Q: The target is a PEP-CTERM sorting domain-containing protein from an unclassified Methylophilus.

Target sequence: MFMHWLKKLSIVTAAMIAFTGYAQATNVTLSYGTTDLLGVVNRDAGVIGGFTFNDVFDLDLQVPASLSYFITEMPDAAYNIVDSTFTYGLYDVDNNLLTTPSILTPGAYQLRVSGTADGFSGGQYFLSFNVTTPVPEPDLGLLMLVGLTMMGLVSLRKSHSA

Starting minibinder: SKLELEAANTKQDDGITYLLKLKVGDKTKEVEFNLNDYAEPDYDLDNFEDQHKVKKKMFKKIWKEAQKFEAENQ

Predicted starting complex, target first:
Amino acid sequence: MFMHWLKKLSIVTAAMIAFTGYAQATNVTLSYGTTDLLGVVNRDAGVIGGFTFNDVFDLDLQVPASLSYFITEMPDAAYNIVDSTFTYGLYDVDNNLLTTPSILTPGAYQLRVSGTADGFSGGQYFLSFNVTTPVPEPDLGLLMLVGLTMMGLVSLRKSHSA
Amino acid sequence: SKLELEAANTKQDDGITYLLKLKVGDKTKEVEFNLNDYAEPDYDLDNFEDQHKVKKKMFKKIWKEAQKFEAENQ
């Protein structure tokens, strides 16, 4: 009975992102729990060969947290990122590179993702954030209340109609 | 119309189930995925790194399903 109320709720937004080598921003609201994003870098018409991309995820951290992330390439027949060019980093508002995990106060942060895509359609990657309490808590009573996965609806796309 | 995707998950004794709602204009489709179906036996789904790897496998399939739904409903 009680286990049905411990359900985690996660919003995953799959988005198509068309890039022409410009930095593009996506707003992500982060609270306790995990957030998963699919980064899609689409080849623009007329672009031949490898092309660079620079994705920016503007993170709105709602809580004091230990913030961790993983990002890995997700190649298939139509999508590929040149491995040696795939780079990323978490930054604060002062442009300082942060570790993973980082102990952070609520506020604005950025995950920057760059590389060269050379798949026929472009490149794609999978990004996950994990937001946990920033300190070890010897009393677990309050932590039982934060066992829910908070969901953010994330739309990472250029809303471009033909 | 452009594809929209919403997700919710539940964690129960049989693992984490994702219920996905795909939307193109007024058309919707719900699809269910269980995260355990994508895990190898030695993965710990409470470990964030292992969870990331398993989720990536699952979302690769989800993305293919979503692209199919988008193509079918133009």
């Amino acid at each position: 009975m009680f286990m049905h109320w411990l359900k985690k709720l996660s919003i995953v937004t799959a988005a198509m992102i068309a890039f022409t080598g410009y930095a593009q921003a996506t707003n992500v609201t982060l609270s306790y729990g995990t957030t998963d994003l699919l980064g899609v870098v689409n080849r623009d018409a007329g672009v031949i060969g490898g092309f660079t991309f620079n994705d920016v995820f503007d993170l709105d951290l709602q809580v004091p947290a230990s913030l961790s992330y993983f990002i890995t390439e997700m190649p298939d027949a139509a999508y590929n990122i040149v491995d040696s060019t795939f780079t990323y980093g978490l930054y604060d508002v002062d442009n300082n590179l942060l570790t993973t995990p980082s102990i952070l106060t609520p506020g604005a942060y950025q995950l920057r993702v760059s590389g060269t895509a050379d798949g026929f359609s472009g490149g794609q990657y999978f990004l996950s954030f994990n937001v946990t309490t920033p300190v070890p808590e010897p009393d677990l009573g309050l932590l039982m209340l934060v066992g829910l996965t908070m969901m953010g609806l994330v739309s990472l796309r250029k809303s471009h109609s033909a | 119309s452009k594809l929209e995707l919403e997700a919710a998950n539940t964690k129960q004794d049989d693992g984490i189930t994702y219920l996905l709602k795909l939307k193109v204009g007024d058309k919707t489709k719900e699809v269910e995925f269980n995260l355990n179906d994508y895990a190898e036996p030695d993965y710990d789904l409470d470990n964030f790194e292992d969870q990331h790897k398993v989720k990536k496998k699952m979302f690769k399939k989800i993305w293919k399903e979503a692209q199919k739904f988008e193509a079918e409903n133009q």

A: All structures and binding outcomes here are computed predictions, with no experiments behind them.

Q: The binder's A8 has no steady target contact, and its W63 rests on target L38 and V40. Does A8H/W63I do anything to binding?

A: Yes, it greatly weakens predicted binding. H8 grazes target A14, and I63 keeps L38 but loses V40. The pose shifts, costing contacts at binder H52 and K56, so the harm may extend beyond the mutated sites.

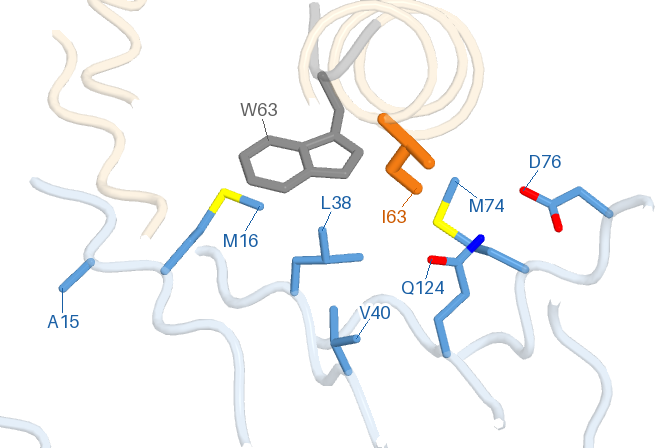
W63I near target L38 and V40, with the old side chain gray, the new one orange and target residues blue. In every panel, a dashed line is a polar contact in that particular model; only those that persist from model to model count as bonds in the text.

Q: Does L5I/K60T improve affinity? Binder L5 has no regular partner, while K60 lies against target M74 and hydrogen-bonds to the P75 backbone.

A: No, predicted affinity drops. I5 remains unengaged and T60 only brushes M74, probably because threonine lacks lysine's reach.

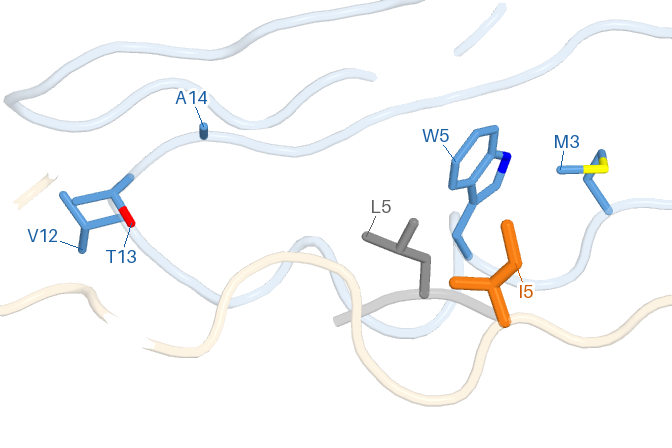
L5I, with target M3, W5 and V12.

Q: Binder E4 makes no lasting contact, but F48 nestles against target S68 to F70 and S128 to N130. True or false: E4D/F48S would favor binding.

A: False; predicted binding is far worse, with no reliable pose. Serine probably cannot replace a ring spanning two target strands, though that mutation is not tested alone.

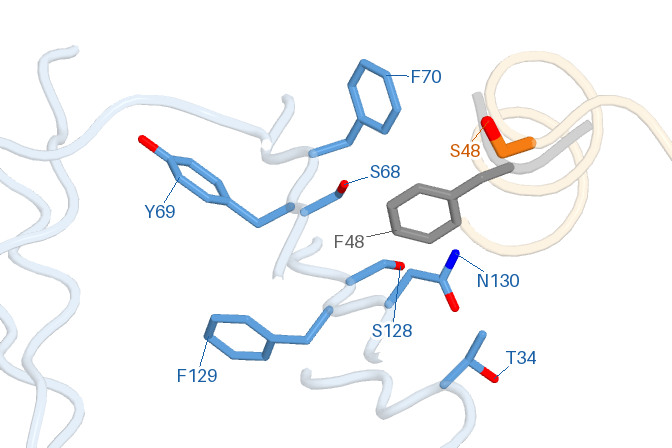
F48S overlaid on the earlier pose, with target Y69, F70 and F129.

Q: Does T10P/H52F strengthen the binder's hold? Its T10 grazes target K8. Its H52 sits against target F70, I71 and F126 to S128, hydrogen-bonding to T72 and S128.

A: No, predicted binding stays roughly level, so the starting design is kept. P10 meets target V12, and F52 covers the histidine's patch without its hydrogen bonds. Nonpolar packing may compensate for them.

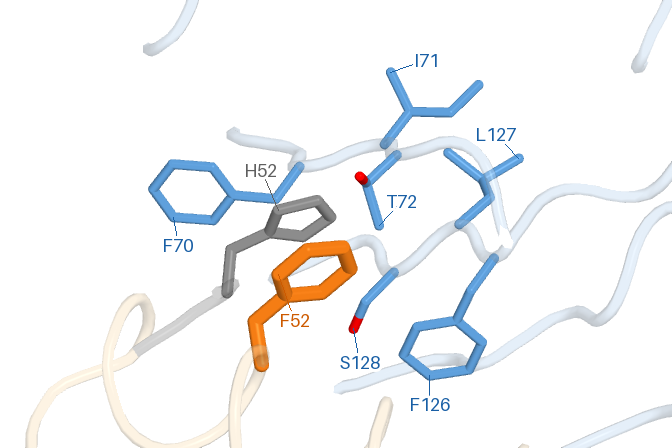
H52F among target F70, T72, F126 and S128.

Q: Tell me whether H52V/W63F affects binding. It replaces that same histidine and the tryptophan on target L38 and V40.

A: It seems to: modelled binding weakens sharply, and no dependable pose emerges. Valine may be too short to fill the ring's place, but W63F could also contribute.

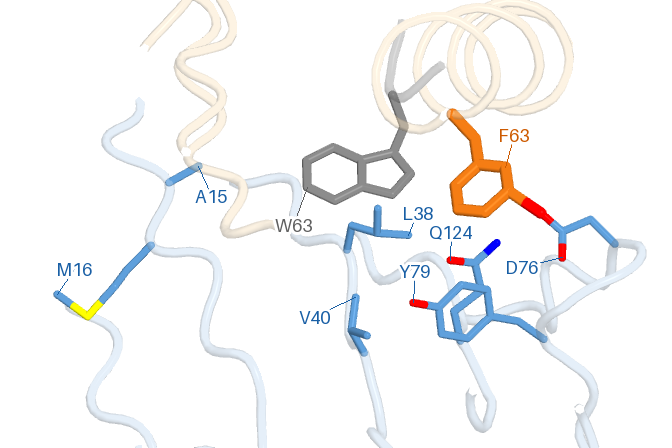
W63F, with target L38, V40 and Q124.

Q: Neither E6 nor D13 of the binder steadily touches the target. Does E6Q/D13E do anything at all?

A: Yes, predicted binding is much weaker. Q6 skims target M16 and E13 stays free. The binder shifts, loosening its H52 from target L127 and S128, but the mutated residues' contacts do not explain why.

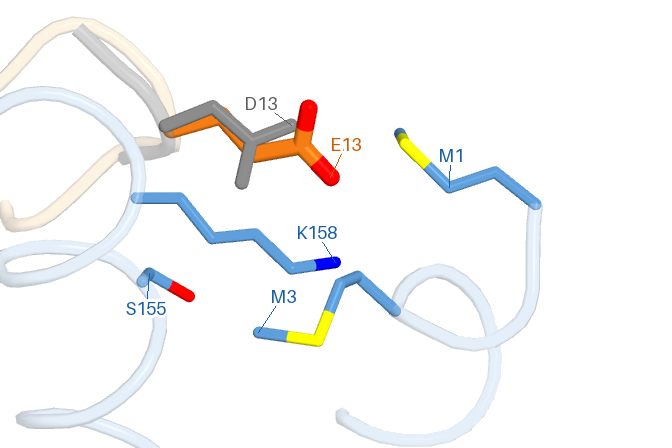
D13E with the old binder overlaid on the new pose, near target M1, M3 and K158.

Q: Binder K11 grazes target K7. Binder K55 hydrogen-bonds to target T34, lies against F126 and forms a salt bridge with D36. Does K11E/K55G improve affinity?

A: No, computed affinity falls. In a different pose, E11 has no stable partner and G55 only brushes target F70 and M144. Glycine removes the charge pairing and can destabilize a helix, either of which could matter.

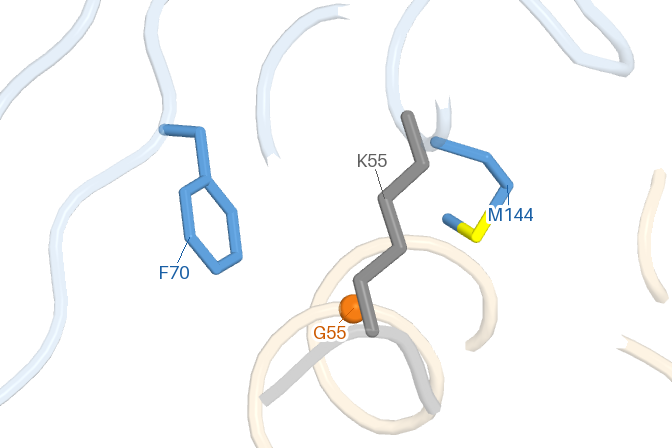
K55G with the old binder overlaid on the new pose, near target F70 and M144.

Q: Binder N9 lightly touches target K8, and W63 covers target L38 and V40. True or false: N9L/W63F would favor binding.

A: False; it is predicted to disfavor binding strongly. L9 grazes target L38, while F63 keeps the tryptophan's partners and adds target Q124. The binder sits differently, so retaining local contacts need not preserve the interface.

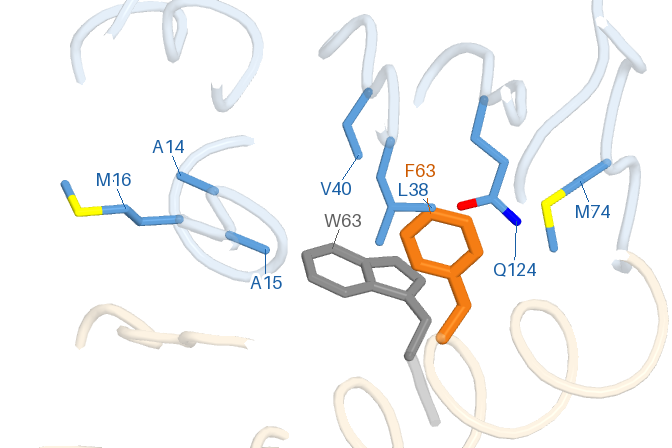
W63F beside target L38, V40 and Q124.

Q: Does N9L/H52F strengthen the hold? Again, N9 starts beside target K8, and H52 on the patch around target F70 and F126.

A: Yes, predicted binding strengthens, making this the best design so far. Binder L9 skims target L9, S10 and V12, and F52 lies across target F70 to T72 and F126 to S128. In the shifted pose, binder Y18 hydrogen-bonds to target D36. Phenylalanine plausibly suits its aromatic neighbors, but neither mutation brought a gain in its earlier pairing, so the credit goes to the combination.

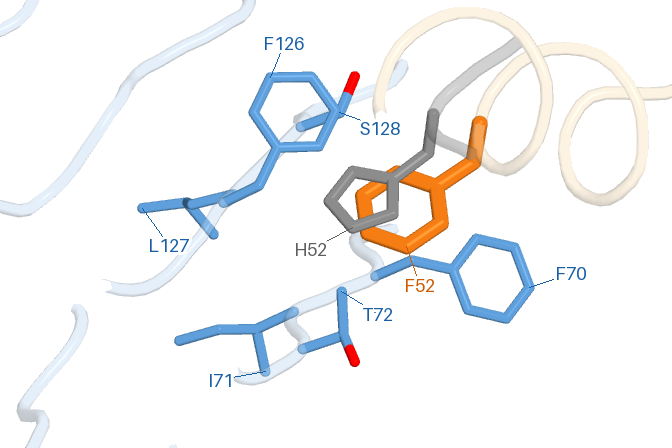
H52F against target F70, I71, F126 and L127.

Q: Building on N9L/H52F, tell me whether A8L/L22F affects binding. Neither binder position has a steady target contact.

A: It seems to: predicted binding weakens. Neither new side chain engages the target, yet binder W63 loses target V40 and a hydrogen bond to Q124. Extra bulk in the binder's strands may alter its seating.

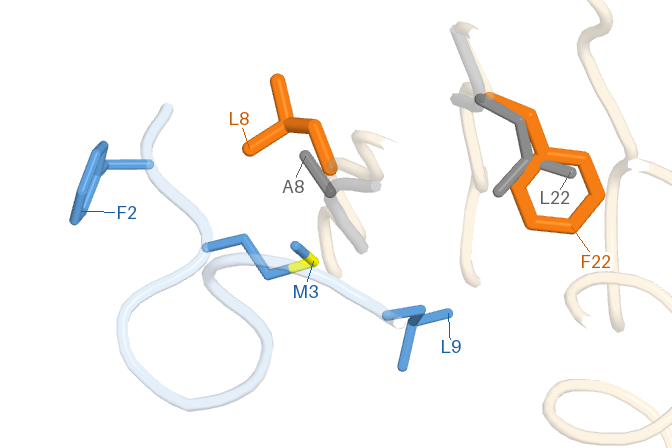
A8L/L22F with the old binder overlaid on the new pose, near target F2, M3 and L9.

Q: Does L22Y/F48M do anything? Binder L22 is unengaged, while F48 now touches target T34 as well as its original patch.

A: Yes, modelled binding deteriorates greatly, leaving no trustworthy pose. Flexible methionine may be a poor substitute for a flat ring despite being hydrophobic, although L22Y could share the blame.

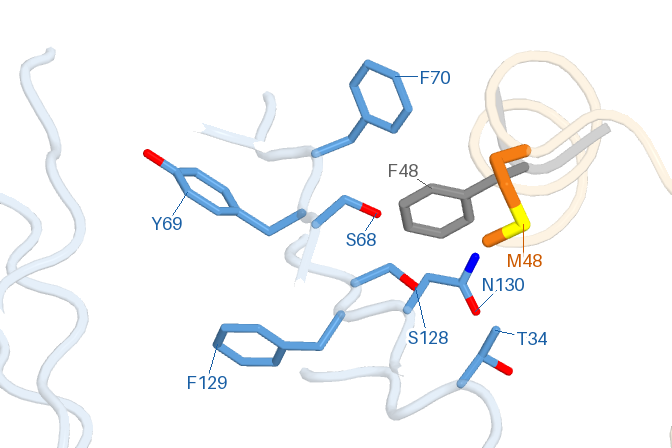
F48M overlaid on the earlier pose, with target T34, F70 and F129.

Q: Does A8E/E70K improve affinity? Both binder residues lack a steady partner on the target.

A: Yes, predicted affinity improves, and both mutations are carried forward. Neither new residue makes a lasting contact, but binder K11 gains a salt bridge to target D36. The altered surface charges may act indirectly.

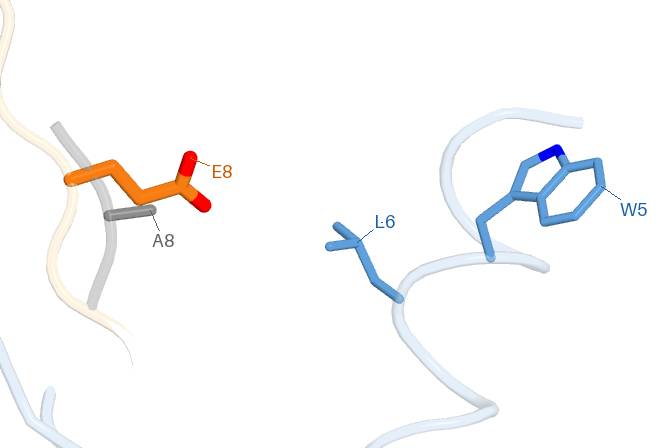
A8E, with target W5 and L6.

Q: Binder F48 still spans its two target strands, and K56 lies along target T72, M74 and F126, hydrogen-bonding to the E73 backbone. True or false: F48N/K56S would favor binding over the best design so far.

A: False; predicted binding is far poorer, and the binder cannot be placed with confidence. Two smaller polar side chains probably give up too much packing.

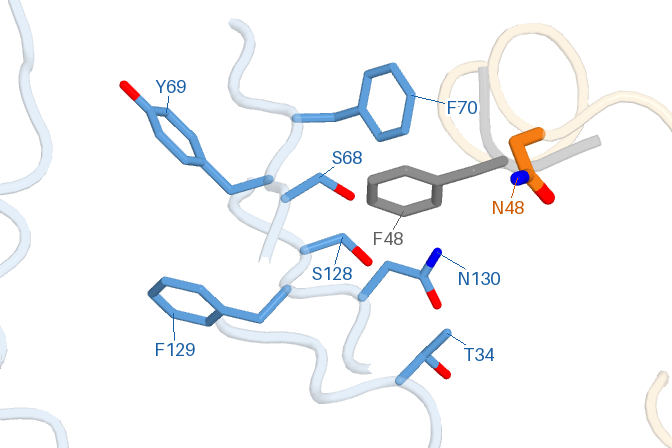
F48N amid target S68, F70, S128 and N130.

Q: Does D13E/W63S strengthen the hold? Binder D13 has no steady contact. W63 now touches target F19, L38, V40 and Y79 and hydrogen-bonds to Q124.

A: Yes, computed binding is stronger, and this becomes the best design so far. E13 stays free, and S63 keeps only the Q124 hydrogen bond. The binder shifts, bringing its A7 onto target M16 and its L9 and Y18 onto target A14. A small polar residue may let the binder's strands settle closer, though D13E could contribute.

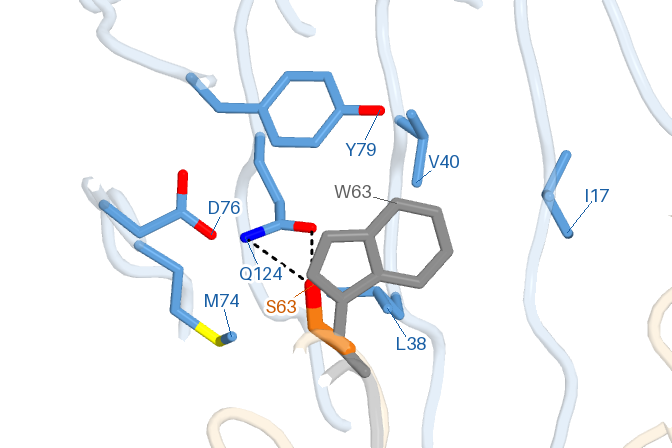
W63S, with target L38, V40, Y79 and Q124.

Q: Tell me whether Y18I/Q51N affects that design. Its Y18 touches target A14 and hydrogen-bonds to D36, and its Q51 grazes target T34.

A: It seems to: expected binding falls steeply, with no credible pose. Isoleucine has no hydroxyl to offer D36, which is one plausible cause.

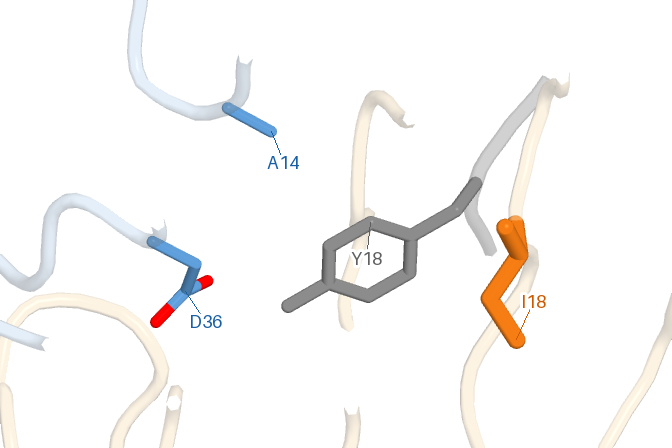
Y18I overlaid on the earlier pose, with target A14 and D36.

Q: Binder K11 now rests on target T13 and A14, hydrogen-bonds to T34 and pairs with D36. Binder E49 leans on target F70. Does K11D/E49Y do anything?

A: Yes, it weakens predicted binding greatly. Y49 still meets F70, but D11 merely brushes T13. Aspartate is short and negative, so it likely cannot reach the lysine's partners and may be repelled by D36.

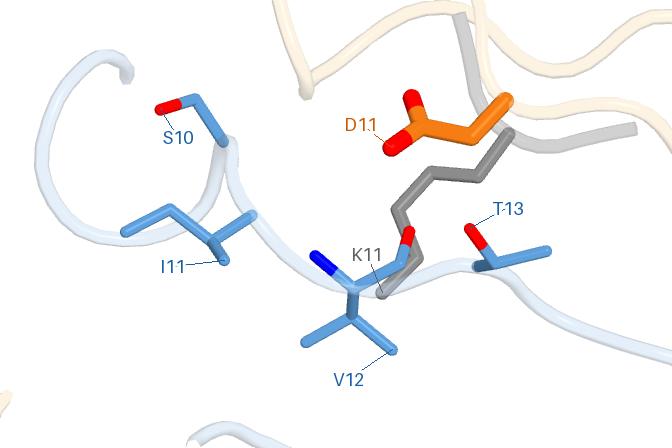
K11D with the old binder overlaid on the new pose, near target V12 and T13.

Q: Does I62M/S63F improve affinity? Binder I62 skims target M16, and S63 hydrogen-bonds to target Q124.

A: No, predicted affinity drops sharply. M62 grazes target L38, and F63 contacts target L38, V40, M74 and Q124. However, the pose shifts and binder K11 loses its salt bridge, suggesting that bulk here comes at the expense of the strand contacts.

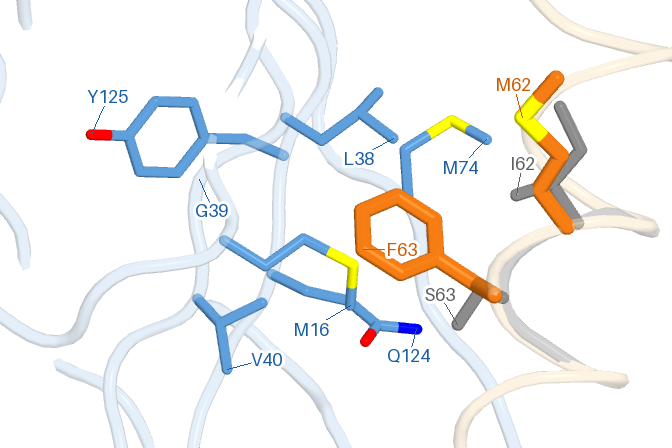
I62M/S63F, with target L38, V40, M74 and Q124.

Q: Binder L9 lies on target A14 and A15, and K11 links target T13 and A14 with T34 and D36. True or false: L9T/K11A would favor binding.

A: False; modelled binding is much worse. T9 hydrogen-bonds to the target's T13 backbone, but A11 holds nothing, and binder A7 and Y18 lose packing. The new bond apparently cannot replace what the longer side chains supply.

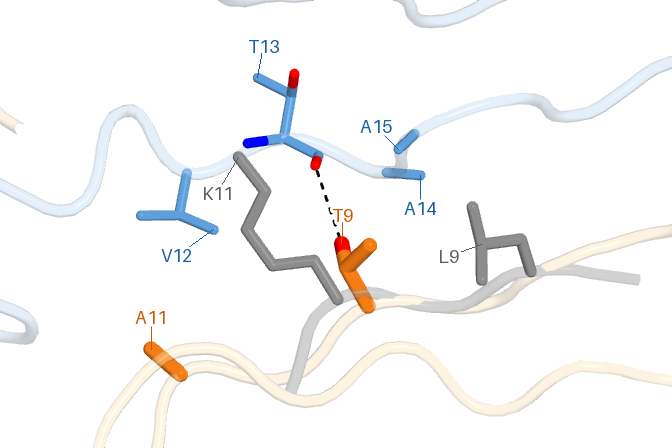
L9T/K11A with the old binder overlaid on the new pose, near target T13, A14 and A15.

Q: Does K11Q/S63F strengthen the hold? It replaces the binder's lysine at target T34 and D36 and its serine at target Q124.

A: No, predicted binding gets far weaker. Q11 pairs backbone to backbone with target K7, and F63 meets target L38, V40 and Q124. Binder A7 and L9 lose their grip on target A14 to M16. Both the lost charge and the added bulk may contribute.

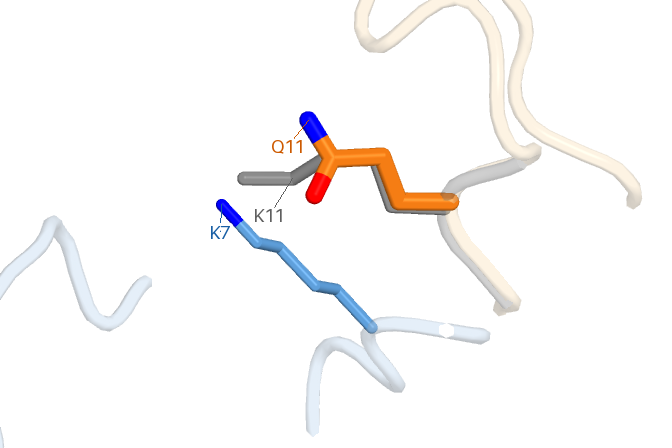
K11Q with the old binder overlaid on the new pose, beside target K7.

Q: Which design is best overall?

A: The one carrying A8E/N9L/D13E/H52F/W63S/E70K. It has a confidently modelled interface and is predicted to bind far better than the start.

Final sequence: SKLELEAELTKQEDGITYLLKLKVGDKTKEVEFNLNDYAEPDYDLDNFEDQFKVKKKMFKKISKEAQKFKAENQ

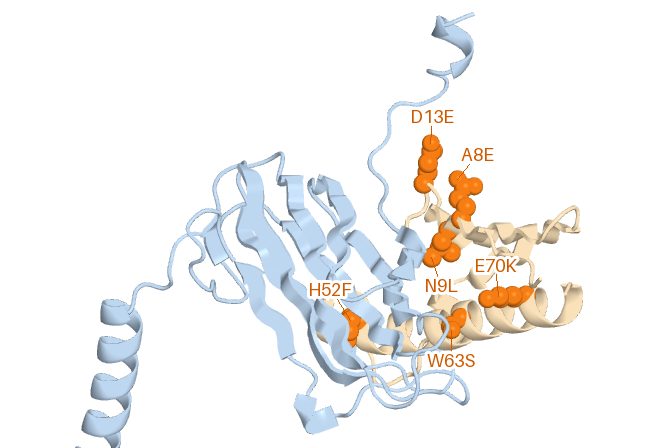
The final complex, with the target pale blue, the binder pale orange and side chains that differ from the start as orange spheres.

Q: What does this target want from a binder?

A: The predictions favor a helix that lays aromatic rings, F48 and F52, across the target strands bearing F70 and F126. Along that helix, K56, F59 and K60 supply long or bulky side chains around target M74. The target's acidic D36 is best met by positive charges and hydrogen-bond donors, here binder K11, K55 and Y18. Nonpolar A7 and L9 on the binder cover target A14 to M16, and in this arrangement a small polar residue at binder position 63 is favored for reaching target Q124.

Because the mutations come in pairs, single-position lessons remain inferences. Still, the predictions argue against giving up the ring at binder position 18, 48 or 52, replacing the interface lysines with shorter or acidic residues, or putting phenylalanine at 63, where extra local contact can come with a poorer overall fit.